# Substitutions in a nanobody against a bacterial STAS/SEC14 domain

The starting design is a 113-residue nanobody (VHH) that has no reliable predicted position on its target, a bacterial STAS/SEC14 domain-containing protein. All structures and binding changes described here come from computation, not experiment.

Target sequence: MSSVKPEFIDHNNKKIFYLNFSNMEKDIIPAFMEEAKQILSSNPPTSVLFLANVNKMSFDKVIVKNFVGFFKFTKTYTKRTAVIGLDTIKKMLYEAVLVLSGRGNENIRVFDGPNAEAKAKDWLTI

Starting nanobody: DVQLQASGGGSVQAGGSLRLSCVASQNIDDFLAMGWYRQVPGSQRERVALINSRSTSYAGSVEGRFTISRDNAKNSIYLQMNNLKPEDSAVYYCRAFSRTAYWGQGTQVTVSS

Predicted starting complex, target first:
Amino acid sequence: MSSVKPEFIDHNNKKIFYLNFSNMEKDIIPAFMEEAKQILSSNPPTSVLFLANVNKMSFDKVIVKNFVGFFKFTKTYTKRTAVIGLDTIKKMLYEAVLVLSGRGNENIRVFDGPNAEAKAKDWLTI
Amino acid sequence: DVQLQASGGGSVQAGGSLRLSCVASQNIDDFLAMGWYRQVPGSQRERVALINSRSTSYAGSVEGRFTISRDNAKNSIYLQMNNLKPEDSAVYYCRAFSRTAYWGQGTQVTVSS
């Protein structure tokens, strides 16, 4: 059974914090983010490998604002972030989220295509 | 396949109390959240209360009067509804949040003046 909660998963003897937003109903997203923040608070700065899956998400103004705050919060903990599930339209919103959250893209990569998840996990665990 | 069984509805005078129960067919810790929604004919279902392992939240119209709780050992959530008003009359639905929504059968609450 696929986990509905944010959780650490194992890959190549390392831990990836998997943020699976895919197909998630909009009104659950804030609760999922709060759960993720609580889990992260026990981790050292700059120590976490993130995988964010946003496949089939709809964005509205409230969700974009939530992601801006979430990206700002997670910046403290991030070693590397991989994002999968962005379509062409969502990539424009994603770039706005990066700017508004104060994140550069130096430690964030987007992966596309049918093998995106596997490529993302391999890159995160170099 | 998740099943949710809601119960505890009924008729009550304004100012009265009712307690709704919802029993899940699986461990409720496996869900991200559970909650209560309500619906009057002709309207969309509206959120009344949500609960997870860490927090609760309420619609403004019920805050201070309703209390959501959970009992993990019984795979159940509850809605204690105090100081009921006629505008609280609705069909109340239990919901569980996974990647999709699971809904219980509704239980009718009727509050008379």

Residues are numbered sequentially along each chain, not by an antibody scheme. Each mutant is made from, and compared with, the best design so far. All substitutions are in the nanobody.

## F97->T + S98->R + R99->S + T100->S

Rewriting four consecutive CDR3 residues lowers predicted affinity. The loop loses an aromatic ring and its arginine moves by one position. Neither version docks reliably, so contacts cannot explain the loss.

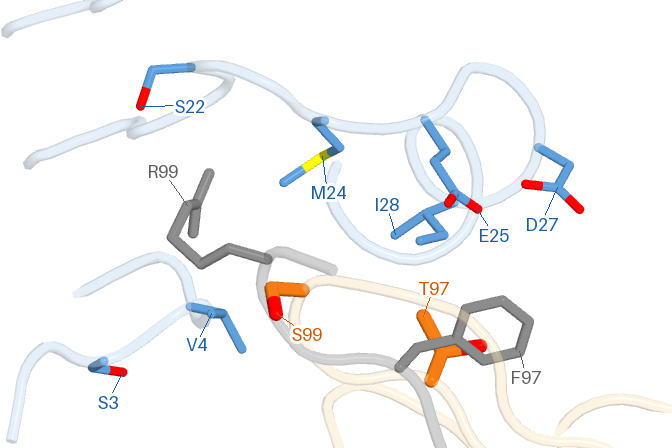
R99->S and F97->T near target V4, S22, E25 and I28, with old side chains gray, new ones orange and target residues blue. Throughout, dashed lines are the polar contacts of just the one model drawn; the text goes by what most predictions agree on, which may be fewer bonds.

## D30->T

This CDR1 substitution leaves predicted binding about the same. Threonine removes a negative charge and lies at the edge of target V4, whereas the aspartate had no dependable placement. The starting design stays.

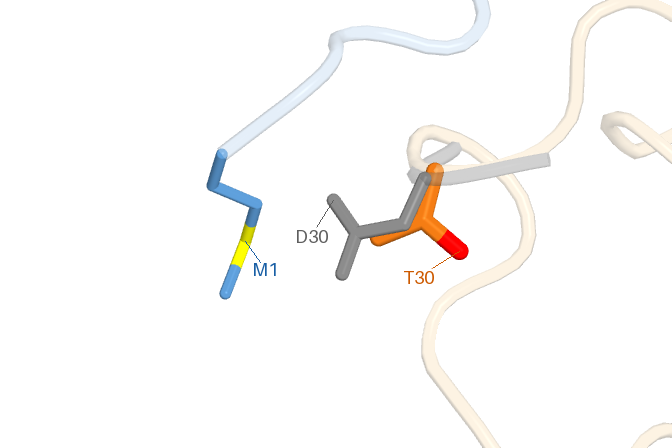
D30->T with target M1.

## D30->I + L32->F + R54->H + R99->M

The modelled interaction gets weaker with these changes across all three CDRs. They remove three charges and add hydrophobic bulk, but the nanobody still finds no definite position, and the cause is unresolved.

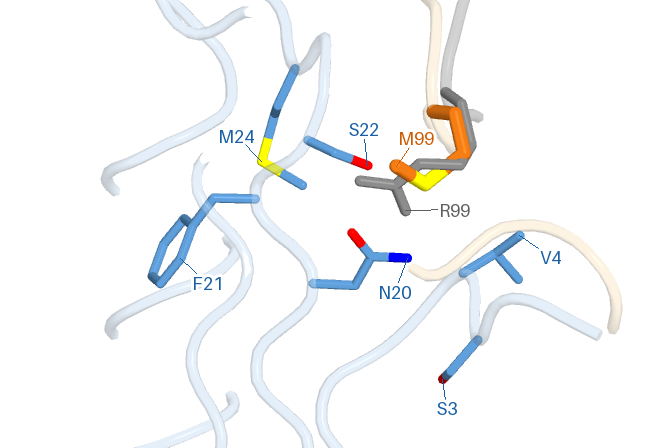
R99->M near target V4, N20, S22 and M24.

## N52->Q

Lengthening this CDR2 side chain by one methylene gives a predicted gain, and the nanobody now adopts a defined pose. Q52 lies against A31 and E34 in a target helix, hydrogen bonding to the A31 backbone and to E35. The extra reach probably lets its amide meet partners that asparagine cannot. This mutant becomes the best design so far.

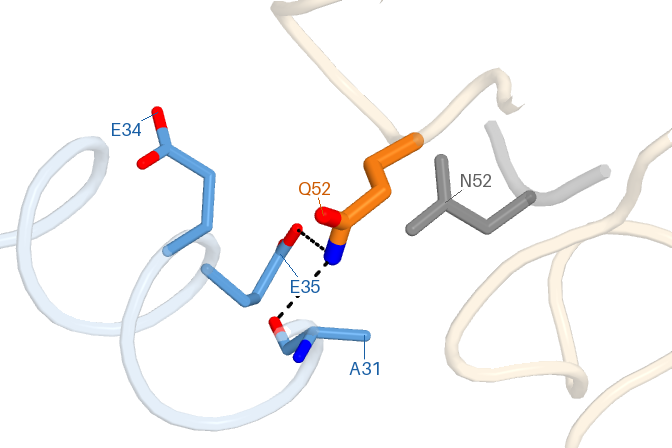
N52->Q beside target A31, E34 and E35.

## D30->T with Q52 present

Predicted affinity is essentially unchanged. Aspartate and threonine both only graze target V4, which suggests that this side chain matters little in this pose. In CDR3, R99 gains a hydrogen bond to the target S3 backbone and T100 meets target E25, without a net benefit. D30 is retained.

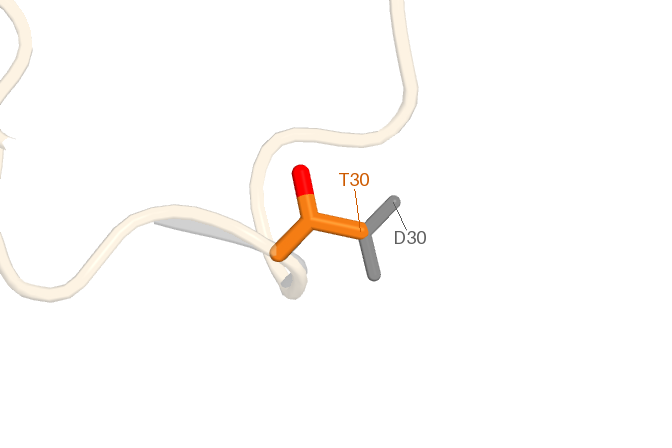
D30->T, with no target residue near enough to draw.

## F31->W + S53->N

This pair causes a large predicted loss, and the defined pose disappears. In CDR1, F31 made only marginal contact with target K5, while S53 in CDR2 hydrogen bonded to target E35. The longer asparagine may misplace that bond, or tryptophan may be too bulky; the two effects cannot be separated.

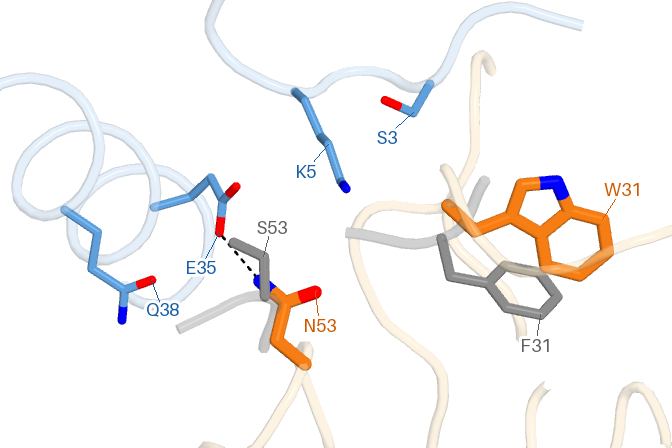
S53->N and F31->W near target S3, K5, E35 and Q38.

## L50->Y + S98->M

By the model, this mutant is less likely to bind. Y50 in CDR2 rests against target A31, which leucine only brushed. In CDR3, M98 keeps serine's slight contact with target V4 but loses the one with target I28. These modest shifts do not clearly explain the loss.

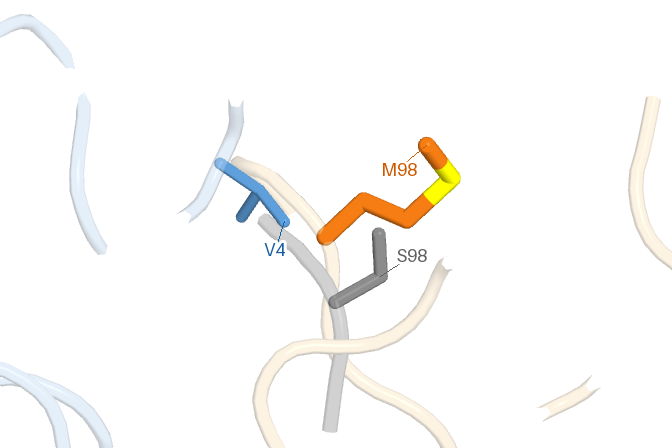
S98->M next to target V4.

## D29->G + D30->K + S55->V + S98->R

Predicted affinity falls sharply, and docking becomes uncertain. The D29 backbone had hydrogen bonded to target K5. The other three residues were peripheral, with S55 of CDR2 just reaching target E34 and Q38. Removing two acids and adding two bases may be unfavorable near the positive target K5, although no single substitution is isolated.

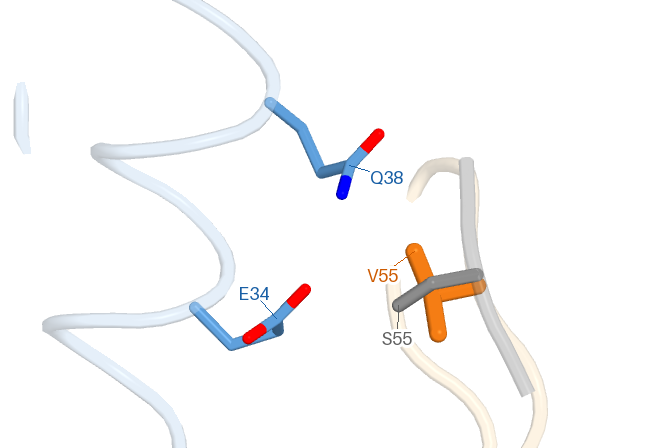
S55->V beside target E34 and Q38.

## L32->R + S53->H + F97->D + S98->T

The modelled interaction gets much weaker, and no dependable pose remains. L32 of CDR1 had sat among target V4, K5, A31, F32 and E35, and F97 had covered target I28. Placing charges against this largely nonpolar patch is a plausible cause. The mutant also replaces the serine that bonded to target E35.

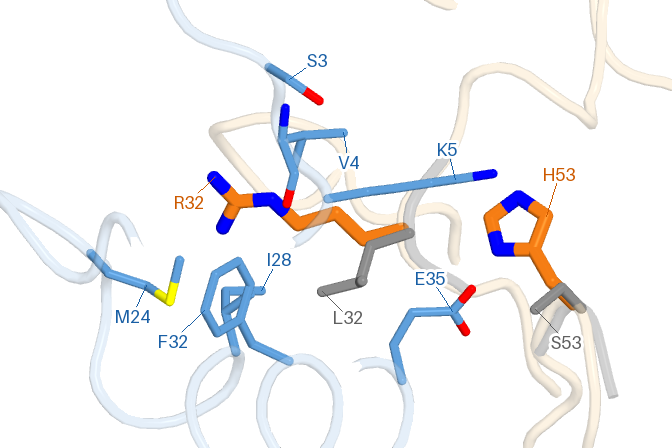
L32->R and S53->H overlaid on the earlier pose, near target V4, K5, I28, F32 and E35.

## D29->Y + F31->W + Q52->R + A101->F

Four larger side chains produce a steep predicted loss and leave the nanobody without a settled position. Arginine could in principle pair with target E34 or E35, but it may be too long to reproduce the Q52 hydrogen bonds. Crowding is also possible near target K5, or where A101 of CDR3 skimmed target E25 and I28.

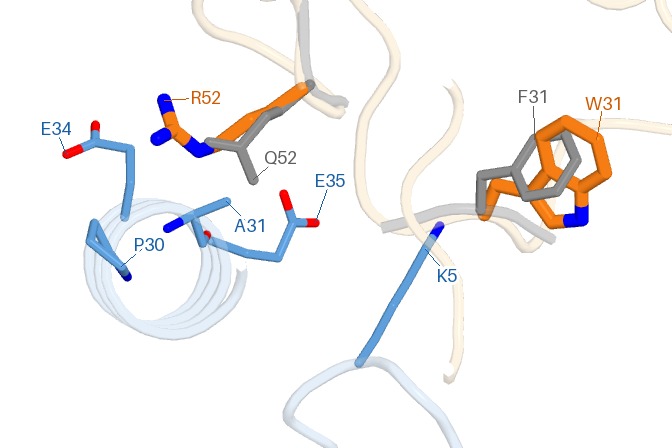
Q52->R and F31->W overlaid on the earlier pose, near target K5, A31, E34 and E35.

## D29->G

On its own, this substitution makes no appreciable difference to predicted binding. Glycine preserves the hydrogen bond to target K5 because that bond uses the nanobody's backbone. D29->G alone therefore seems unlikely to explain the earlier loss in the mutant that contained it. D29 stays.

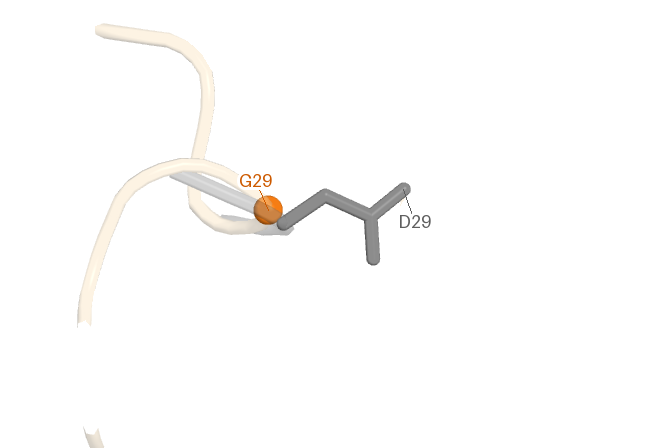
D29->G, with no target residue within drawing range.

## Q52->Y + R99->L

The model makes this mutant far less likely to bind and cannot place it reliably. Tyrosine replaces the amide that bonded to target A31 and E35. R99 had lain against target V4 and hydrogen bonded to the backbone of target N20 and S22, which a leucine side chain cannot do. Either change could be responsible.

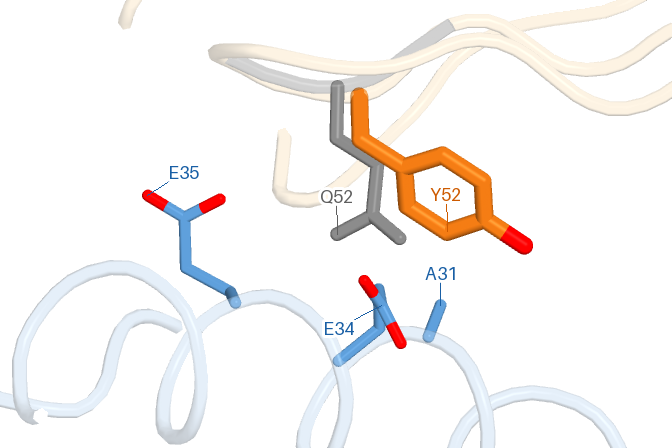
Q52->Y beside target A31, E34 and E35.

## R99->P

This single substitution brings a large predicted loss and abolishes the defined pose. Proline cannot replace arginine's long reach over target V4 or its hydrogen bonds to the target N20 and S22 backbone. It also lacks a backbone NH and restricts the loop, so distortion of CDR3 may add to the cost.

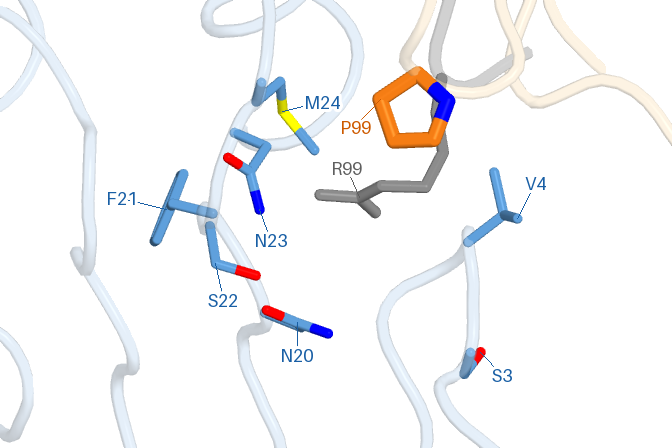
R99->P near target V4, N20, S22 and M24.

## Q52->N + S98->I

Predicted affinity drops steeply, and the pose is again uncertain. Position 52 returns to the asparagine of the undocked starting design, consistent with a need for glutamine's length to reach target A31 and E35. The branched I98 may also fit poorly where serine just reached target V4 and I28.

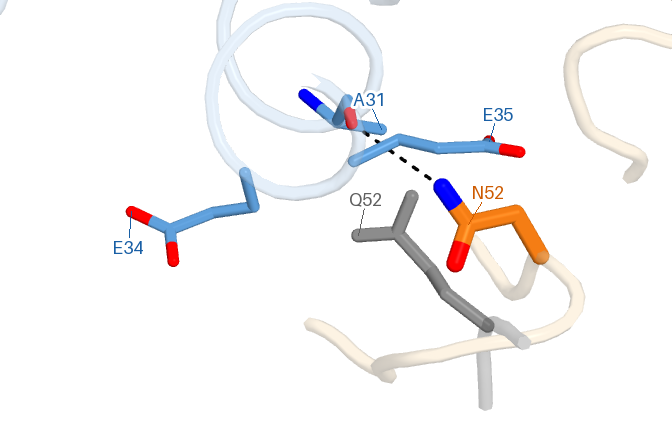
Q52->N beside target A31, E34 and E35.

## F31->W + S55->D

The result is a large predicted loss, with no stable placement. D55 puts a negative charge at a position bordering target E34, where repulsion is plausible. All three mutants containing W31 fare much worse, which casts suspicion on its bulk near target K5, but it never appears alone.

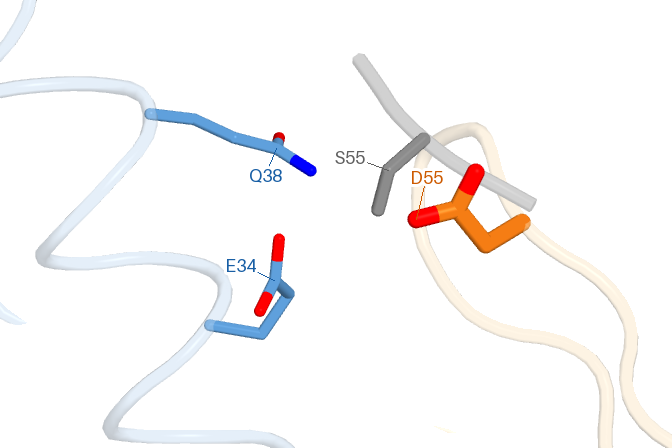
S55->D beside target E34 and Q38.

## F31->L + A101->T

With this pair, the modelled interaction gets stronger. L31 lightly contacts target V4 as well as K5. T101 sits firmly against target I28, which alanine only skimmed. A smaller residue in CDR1 and a slightly larger one in CDR3 may improve the fit, although their contributions are not separated. Both are carried forward.

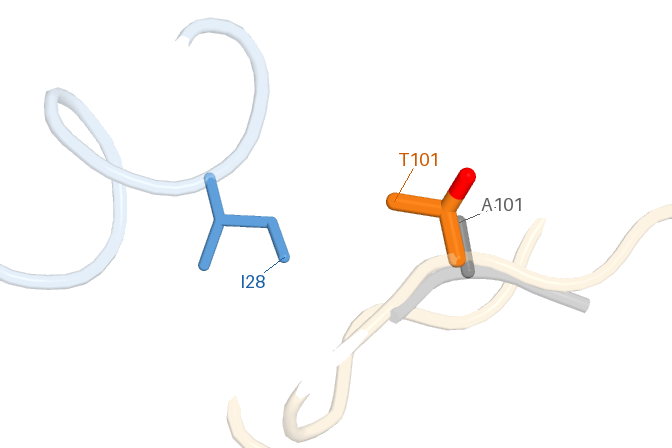
A101->T next to target I28.

## L32->V

Predicted affinity rises when this CDR1 side chain is shortened. In the preceding design, leucine contacts target A31, F32 and E35. Valine keeps A31 and F32, leaves the charged E35 and adds V4 and I28, giving it a wholly nonpolar set of partners.

The smaller residue may let CDR1 settle closer: D30 now meets target S3 and forms a backbone-to-backbone hydrogen bond with target V4, while S53 bonds to target K5. The gain comes despite Q52 losing its packing against target A31 and E34, and R95 of CDR3 losing a salt bridge to target D27. V32 is kept.

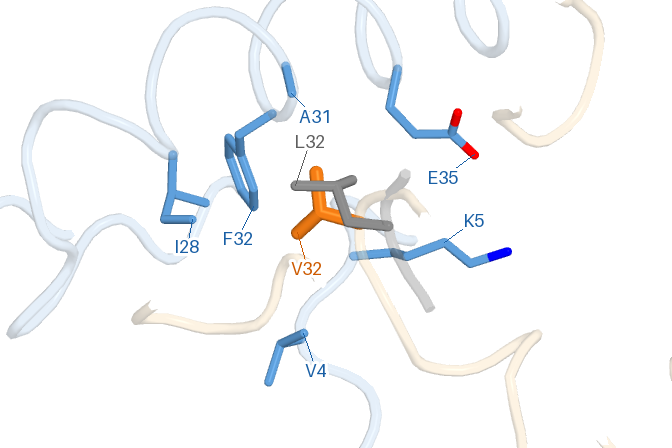
L32->V among target V4, K5, I28, A31, F32 and E35.

## Q26->V + R54->F + F97->L + S98->A

Together these substitutions give a predicted gain, and all are retained. In CDR1, Q26 had no persistent contact, whereas V26 lies against target M1, joined by L31 and framework residue V2. F54 in CDR2 keeps arginine's packing against target Q38 but gives up its hydrogen bond to that residue's backbone.

In CDR3, L97 still covers target I28 but no longer reaches A31, against which Q52 packs again. A98 adds faint contacts with target M1 and M24 to those with V4 and I28. The nonpolar cluster around M1 is a plausible source of the gain, but no substitution can be credited individually.

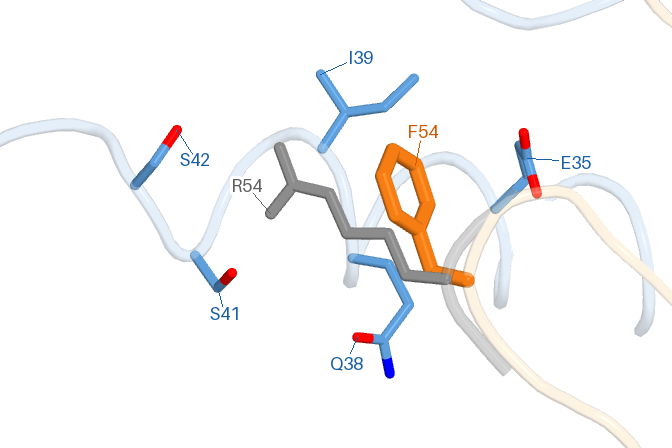
R54->F near target E35, Q38 and I39.

## The resulting design

The best design overall carries Q26->V + F31->L + L32->V + N52->Q + R54->F + F97->L + S98->A + A101->T. Its predicted binding is far stronger than that of the starting design, and its interface is modelled with confidence.

Final nanobody: DVQLQASGGGSVQAGGSLRLSCVASVNIDDLVAMGWYRQVPGSQRERVALIQSFSTSYAGSVEGRFTISRDNAKNSIYLQMNNLKPEDSAVYYCRALARTTYWGQGTQVTVSS

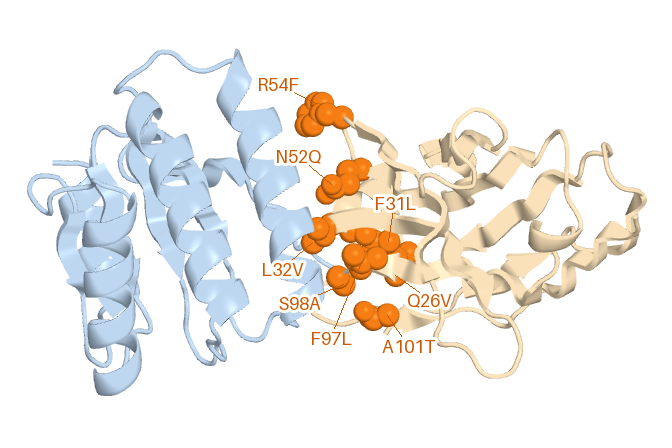
The whole final complex, with the target pale blue, the nanobody pale orange and side chains that differ from the start as orange spheres.

## What the predictions favor

The modelled site comprises the target's N-terminal residues M1 to K5, the stretch from N20 to E25, and the helical surface from D27 to Q38. At its nonpolar center, the predictions favor compact aliphatic side chains. Nanobody V32 fits among target V4, I28, A31 and F32, with L97 also on I28, while V2, V26 and L31 gather around target M1. Of these, only valine at 32 is supported by a single substitution.

Around this center, the predictions favor polar groups of suitable reach. Nanobody position 52 prefers glutamine, which bonds to the target A31 backbone, and position 99 is best left as arginine, which bonds to the target N20 and S22 backbone. In the final model, S53 bonds to target K5 and E35, T100 and T101 bond to target E25, and D29 and R95 form salt bridges with target K5 and D27, respectively. Positions 29 and 30 hydrogen bond through their backbones and tolerated glycine and threonine in earlier designs.

The clearest things to avoid are proline at nanobody position 99 and shortening Q52 to asparagine. Combined mutants also argue, less directly, against tryptophan at 31, arginine or tyrosine at 52, charges at 32 and 97, larger residues at 53 and 98, and an acid at 55 beside target E34.